# Minibinder design review: a Burkholderia BON domain-containing protein

The target was a BON domain-containing protein from Burkholderia.

Target sequence: MKSDATLGRDVEQELSRDPAGAAIAIEAADGVVTLTGTVDSMAERRAACGAAWSVKGVREVVDRLTVS

Starting minibinder: MSKKQKKQLKALRKIAKELFKKEEKKILKGLAEKAGISVNDSFSVFDQALRREAKQNDFDLSLVDIVLDEYEAVFAKLFQ

Modelled complex:
Amino acid sequence: MKSDATLGRDVEQELSRDPAGAAIAIEAADGVVTLTGTVDSMAERRAACGAAWSVKGVREVVDRLTVS
Amino acid sequence: MSKKQKKQLKALRKIAKELFKKEEKKILKGLAEKAGISVNDSFSVFDQALRREAKQNDFDLSLVDIVLDEYEAVFAKLFQ
Repeated sequence: MKSDATLGRDVEQELSRDPAGAAIAIEAADGVVTLTGTVDSMAERRAACGAAWSVKGVREVVDRLTVS
Repeated sequence: MSKKQKKQLKALRKIAKELFKKEEKKILKGLAEKAGISVNDSFSVFDQALRREAKQNDFDLSLVDIVLDEYEAVFAKLFQ
């Protein structure tokens, strides 16, 4: 069973594969991952959410991203 | 594409159709009420619902992007 801290680090690592991911704050609790921040496009917003969903142990992603 | 992926894609498209019916109803109501809804946020709700379903069914998550690509124009047209 993955701790909240480990889940958060795993999501952060997955998001870091894309430069846009550096601008995204990640919060993990009980398998729920919240993404907060600003991205440059809907393509980047979609990619960030998809990356978070792909991480083992994620049950839900809360998208609090804005597009500027 | 593998036989398993083709089966999963077919199932995912059926799920997407039902999710879109729900989202379309909310969008048309919001537009009629001039609620200031955005295509980007509405698409994100659909995106998240579809990914949740794919994850719960243990589907190949890369298939979600195929289906989402199919719906981008559909959502854009709905907001015209």

All structures and binding effects described here were computed, and none was measured.

## 1. K55E and L61A

The predicted consequence of K55E with L61A was greatly weakened binding, so the starting design remained the template, the best design so far. Lys55, in the binder's second helix, had rested against target Trp53 and hydrogen-bonded to the backbone of Trp53, Val55 and Val58. Leu61, in the third helix, had only grazed target Trp53 and Ser54. The mutant could not be placed reliably. Glutamate cannot donate lysine's hydrogen bonds, which made K55E the likelier cause, though neither substitution was tested alone.

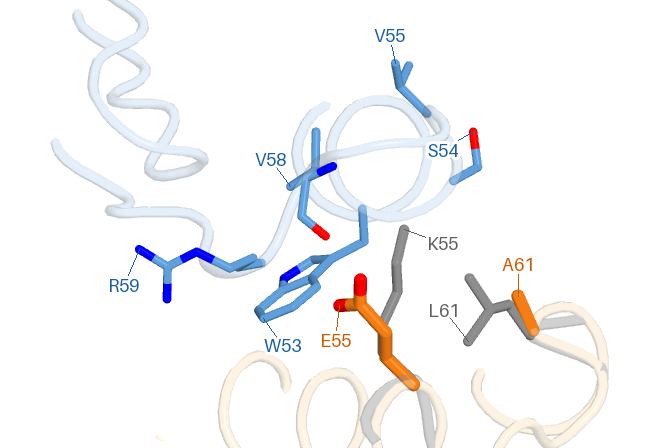
K55E and L61A laid onto the template's pose near target Trp53, Ser54, Val55 and Val58, with old side chains gray, new ones orange and target residues blue. The close-ups each come from a single predicted structure, whose polar contacts are dashed; a bond that most other predictions lack is treated as absent in the text.

## 2. N40R

The modeled effect of N40R on binding was strongly unfavorable, and it was dropped. At this second-helix position, arginine lay against target Met42 just as asparagine had. Binder Leu61 gained contact with target Ser54, but the links from binder Asp41 to target Arg45, Ser44 to Asp63 and Gln48 to Cys49 disappeared. A long, positive side chain near the target's Arg45 may have unsettled this end of the helix.

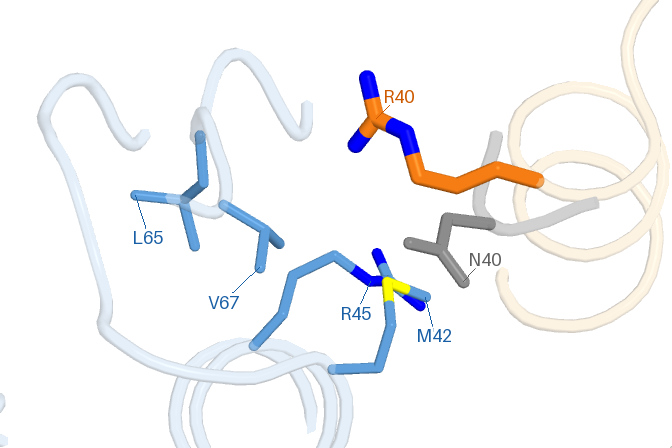
N40R beside target Met42 and Arg45.

## 3. D41M

Given D41M, the model expected sharply diminished binding, and the template was kept. Binder Asp41 had formed a salt bridge with target Arg45, whereas the uncharged methionine found no lasting partner. Binder Ser44 also lost its hydrogen bond to target Asp63, and Gln48 its contact with target Cys49. The charge pair probably helped hold the neighboring turns in place.

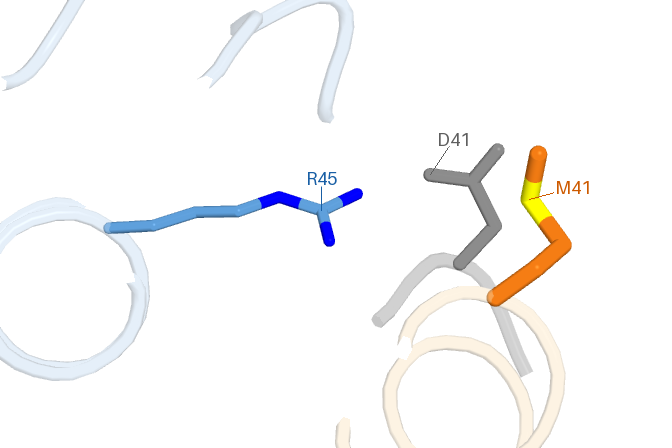
D41M with target Arg45.

## 4. R51V

The modeled complex suggested that R51V greatly loosened binding relative to the template, and it was discarded. Arg51, in the binder's second helix, had covered target Gly50 and Trp53 while sitting close to the like-charged Arg46. Valine removed that charge, yet the mutant had no dependable docked position. It was probably too short to cover the surface left open by glycine's lack of a side chain.

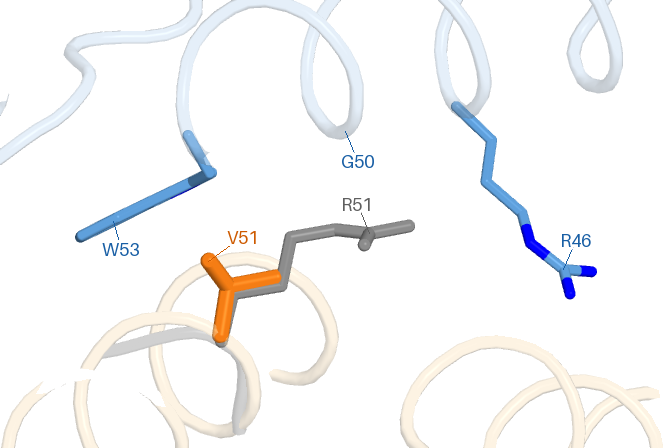
R51V laid onto the template's pose by target Arg46, Gly50 and Trp53.

## 5. R52E

The computed consequence of R52E was much weaker binding, leaving the template unchanged. Binder Arg52 had lain against target Trp53 and Glu60 and formed a salt bridge with the latter, a strand residue. With glutamate there, the binding arrangement became uncertain. Reversing the charge presumably turned attraction to Glu60 into repulsion.

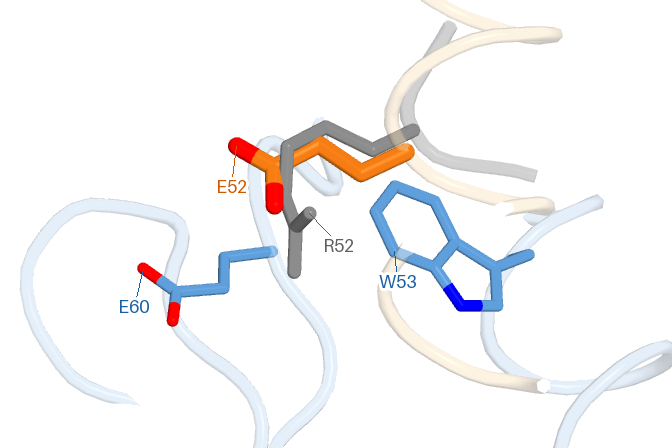
R52E with target Trp53 and Glu60.

## 6. R51W

The predicted effect of R51W on binding was favorable, and this mutant became the template. Tryptophan kept arginine's contacts with target Gly50 and Trp53 without putting a positive charge beside target Arg46. Binder Gln48 also came to rest against Trp53. Taken with the valine result, this suggested that losing the charge helped only when the replacement was large enough to cover the patch, as a broad aromatic ring could.

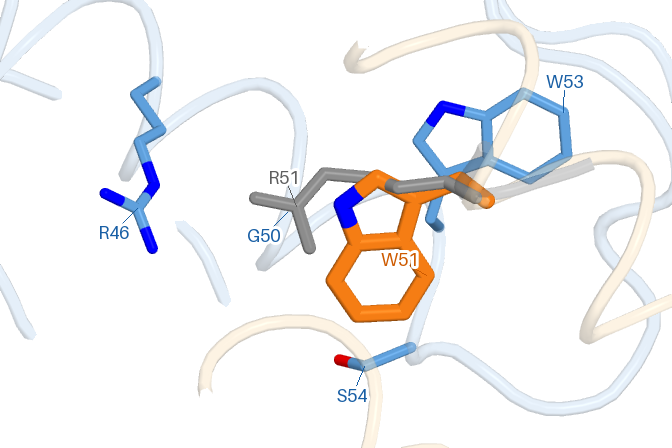
R51W with target Arg46, Gly50, Trp53 and Ser54.

## 7. R52I

Given R52I, the model expected binding far below that of the Trp51 template, which was retained. Isoleucine still touched target Trp53 but lost arginine's packing and salt bridge with Glu60. Binder Asp41 also parted from target Arg45, while Gln48 lost its contact with Cys49 and its hydrogen bond to Trp53. Hydrophobic contact alone apparently could not replace arginine's reach and charge.

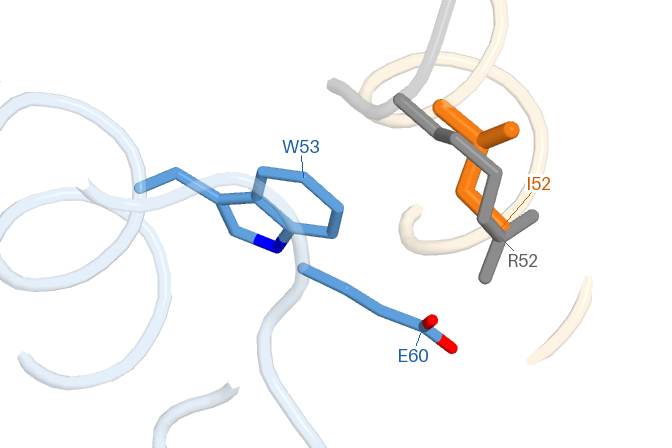
R52I with target Trp53 and Glu60.

## 8. Q48E

The modeled complex indicated that Q48E loosened binding, so it was not carried forward. In the template, Gln48 of the second helix lay against target Cys49 and Trp53 and hydrogen-bonded to Trp53 and the Val61 backbone. Glutamate lost these interactions and brought a negative charge near target Glu60. The salt bridge from binder Asp41 to target Arg45 and the packing of Arg52 against target Glu60 went too. Since the side chains are nearly the same shape, the added charge and missing hydrogen-bond donor were the likely causes.

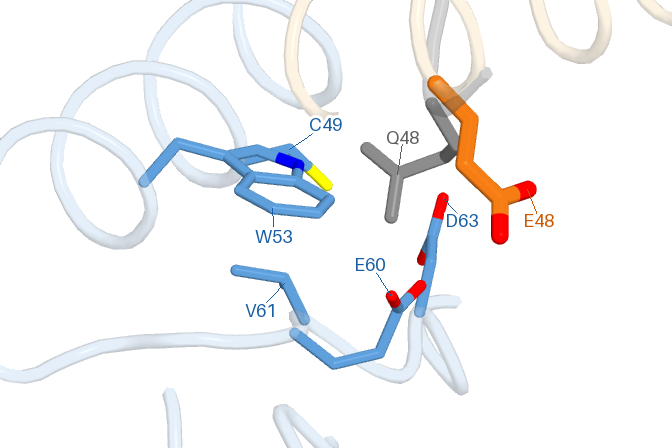
Q48E among target Cys49, Trp53, Glu60, Val61 and Asp63.

## 9. D47E and Q48V

The predicted consequence of D47E with Q48V was severely weakened binding, and both were dropped. Binder Asp47 had only brushed target Arg46, and glutamate merely brushed Arg46 and Cys49. Val48 lacked glutamine's hydrogen bonds and made only glancing contact with target Trp53 and Glu60. Binder Asp41 again lost target Arg45, and Arg52 its packing against Glu60. Removing the amide was a plausible cause, although the two effects could not be separated.

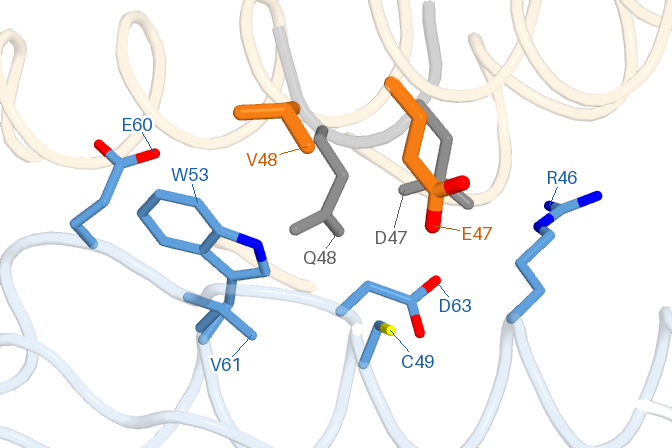
Q48V and D47E near target Arg46, Cys49, Trp53 and Glu60.

## 10. R52L

The computed effect of R52L on binding was unfavorable, and the template stood. Leucine kept contact with target Trp53 and gave up Glu60, while binder Gln48 lost target Cys49 and its hydrogen bond to the Val61 backbone. The penalty was smaller than with isoleucine, perhaps because leucine suits a helix better. Neither could supply the salt bridge.

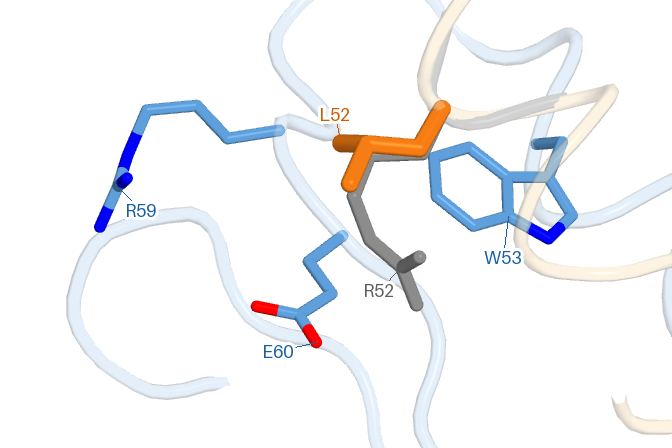
R52L with target Trp53, Arg59 and Glu60.

## 11. D69S

Given D69S, the model expected greatly diminished binding, and it was set aside. Asp69, in the binder's third helix, had formed a salt bridge with target Arg46, but the short, neutral serine made no persistent contact. Packing of binder Gln48 against target Cys49 and of Arg52 against Glu60 was also lost. Although binder Asp65 and Glu72 paired with the same arginine, they apparently could not compensate.

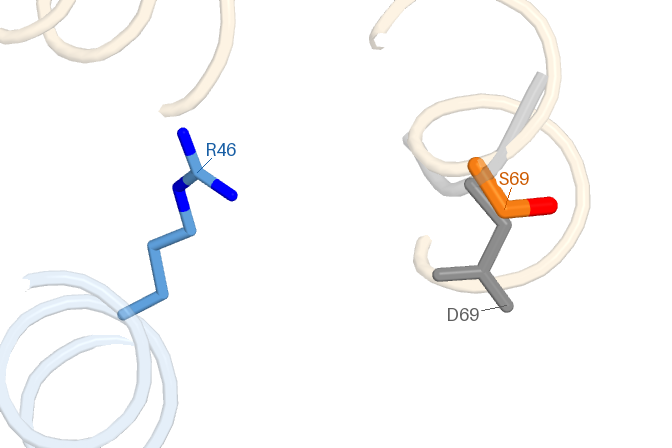
D69S with target Arg46.

## 12. S44E and D47Q

The modeled complex suggested that S44E with D47Q loosened binding considerably, and the template was kept. Ser44, in the binder's second helix, had hydrogen-bonded to target Asp63. Glutamate lay against target Arg45 and Asp63 instead, placing like charges together at the latter. Gln47 made fuller contact with target Arg46 than aspartate had, but carried no charge. Binder Gln48 lost target Cys49 and its bond to the Val61 backbone. Repulsion from Asp63, the loss of an acid near Arg46, or both could have been responsible.

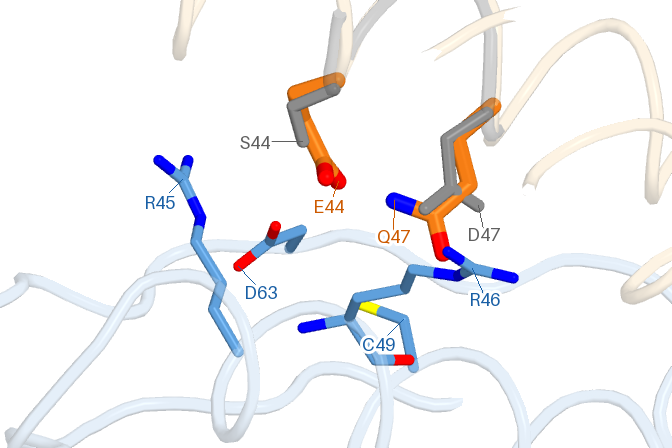
S44E and D47Q with target Arg45, Arg46, Cys49 and Asp63.

## 13. D47K

The predicted consequence of D47K was far weaker binding, so it was not adopted. Binder Asp47 had been only marginally in touch with target Arg46, yet with lysine the model found no trustworthy arrangement. So small a lost contact did not explain the result. A positive charge next to Arg46 may have been repelled.

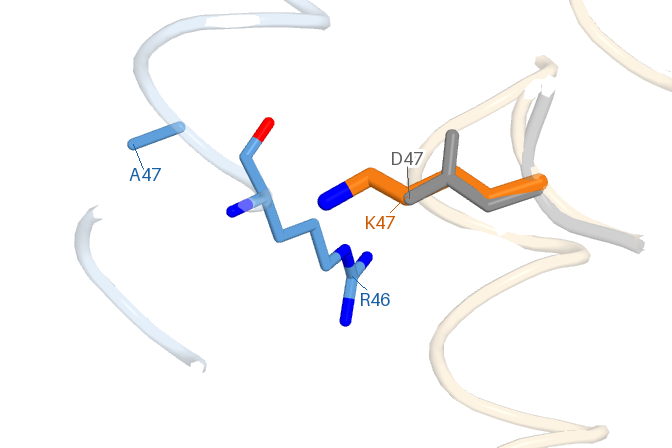
D47K laid onto the template's pose near target Arg46 and Ala47.

## 14. R52E and D65S

The modeled effect of R52E with D65S on binding was strongly unfavorable, and neither was kept. Binder Arg52 had engaged target Trp53 and Glu60, while Asp65, in the third helix, had held target Arg46 through a salt bridge and a backbone hydrogen bond. The mutant's placement was unreliable. R52E alone had done similar damage on the earlier template, so this result said little about Ser65.

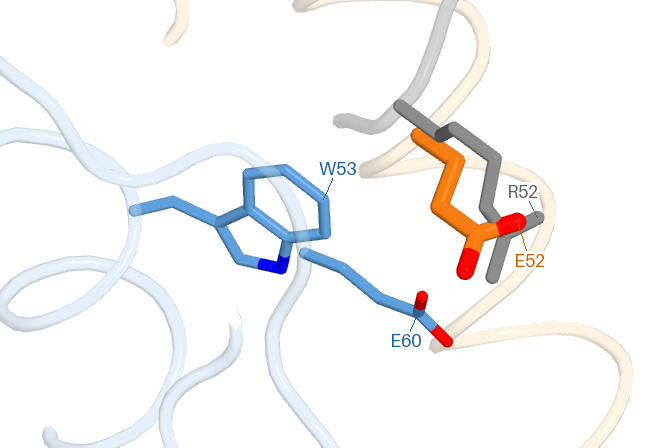
R52E with target Trp53 and Glu60.

## 15. Q48F

Given Q48F, the model expected much poorer binding, and the template was unchanged. Phenylalanine could not reproduce the hydrogen bonds from binder Gln48 to target Trp53 and the Val61 backbone, and no convincing docked structure emerged. An aromatic ring had suited binder position 51, but here it was probably too bulky and too nonpolar.

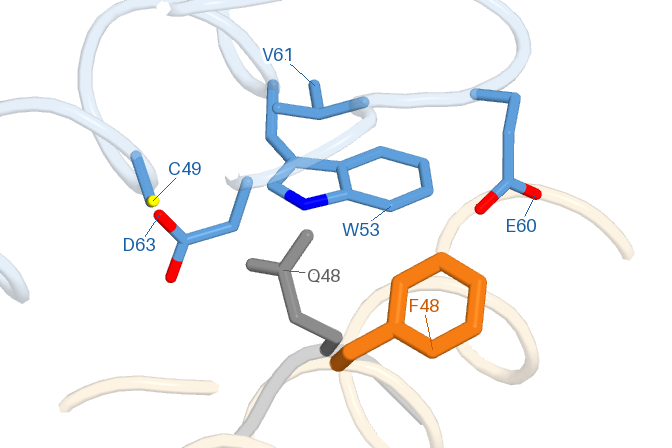
Q48F laid onto the template's pose among target Cys49, Trp53, Glu60 and Val61.

## 16. K55P and L68A

The modeled complex indicated that K55P with L68A greatly loosened binding, and both were discarded. Pro55 had no stable contact in place of lysine's packing against target Trp53 and hydrogen bonds to the backbone of Trp53, Val55 and Val58. In the third helix, Leu68 had lain against target Arg46, which alanine scarcely reached. Binder Arg52 also stopped packing against target Glu60. Proline may have distorted the second helix as well, but the loss could not be assigned to either substitution.

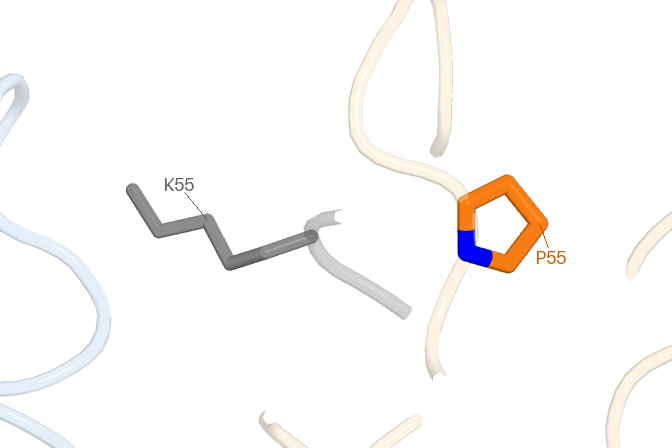
K55P with the old binder laid onto the new pose, and no target residue near enough to draw.

## 17. N40D and Q48N

The predicted consequence of N40D with Q48N was strengthened binding, and this mutant became the template, retaining Trp51. Asp40 lay against target Met42 as asparagine had. Asn48 kept glutamine's packing against target Trp53 and its hydrogen bonds to Trp53 and the Val61 backbone, and added a hydrogen bond to Glu60. It no longer touched Cys49, and binder Arg52 lost its packing against Glu60. The shorter amide may have fitted better, or Asp40 may have complemented the nearby target arginines; neither substitution was isolated.

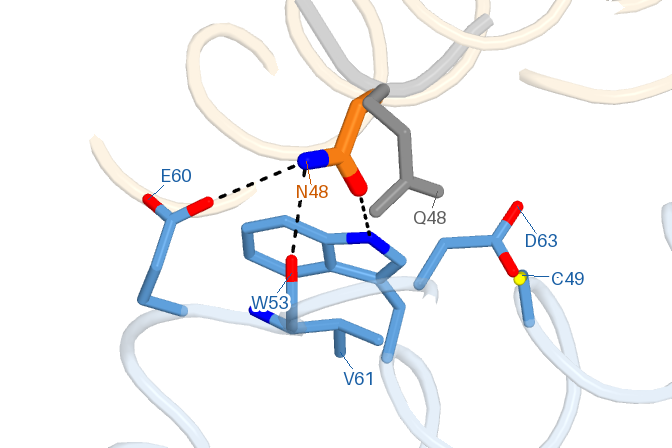
Q48N among target Cys49, Trp53, Glu60, Val61 and Asp63.

## 18. S44M

The computed effect of S44M on binding was favorable, and it was carried forward. Methionine gave up serine's hydrogen bond to target Asp63 and instead spread across the helical residues Met42, Arg45, Arg46 and Cys49. Binder Asp47 gained a salt bridge with target Arg46, while Asn48 lost its hydrogen bond to Glu60. The flexible, nonpolar side chain probably suited the sulfur-containing residues and arginine stems, without the charge that glutamate had brought near Asp63.

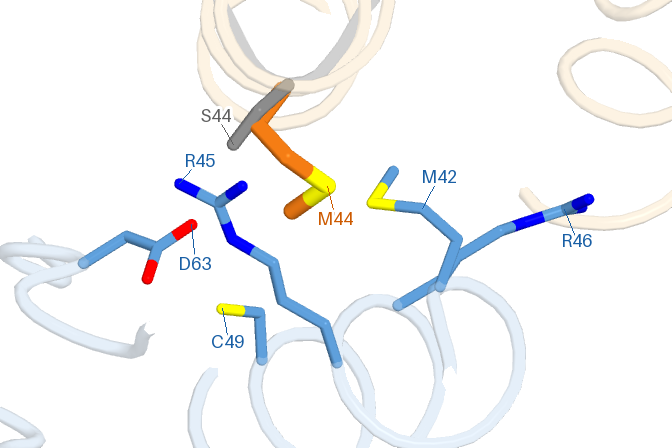
S44M with target Met42, Arg45, Arg46, Cys49 and Asp63.

## The best design

The best design carried N40D, S44M, Q48N and R51W. Its predicted binding was far better than that of the starting design, and its interface was modeled with confidence.

Final sequence: MSKKQKKQLKALRKIAKELFKKEEKKILKGLAEKAGISVDDSFMVFDNALWREAKQNDFDLSLVDIVLDEYEAVFAKLFQ

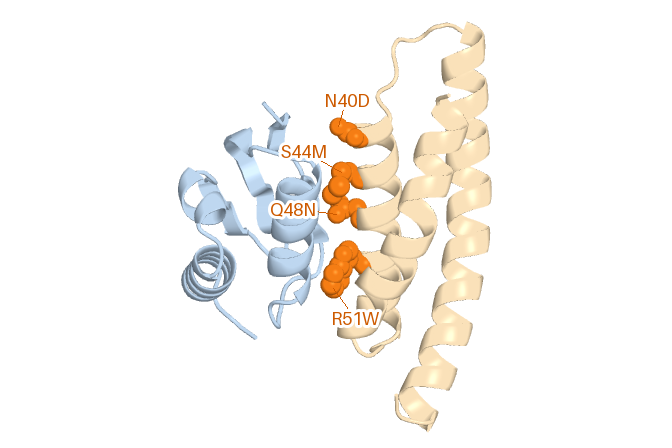
The final complex, with the target pale blue, the binder pale orange and the side chains that differ from the start as orange spheres.

## What the predictions favored

Around the target's Arg45 and Arg46, the predictions favored acidic binder residues: Asp41 for Arg45, and Asp47, Asp65, Asp69 and Glu72 for Arg46, with Leu68 alongside. The individual evidence was clearest for Asp41 and Asp69. Positive side chains at binder positions 40 and 47 were strongly disfavored.

Nonpolar bulk was favored at two binder positions, with Met44 across target Met42, Cys49 and the arginine stems, and Trp51 over target Gly50 and Trp53. A small side chain such as valine did not serve at position 51.

The other partners of target Trp53 needed polar ends. The predictions favored a neutral amide at binder position 48 for Trp53 and the Val61 backbone, arginine at 52 for Glu60, and lysine at 55 for the backbone of Trp53 and the adjoining loop, although Lys55 was only changed in double mutants. They argued against acidic or purely hydrophobic replacements at 48 and 52, and more tentatively against glutamate at 44 or 55 and proline at 55.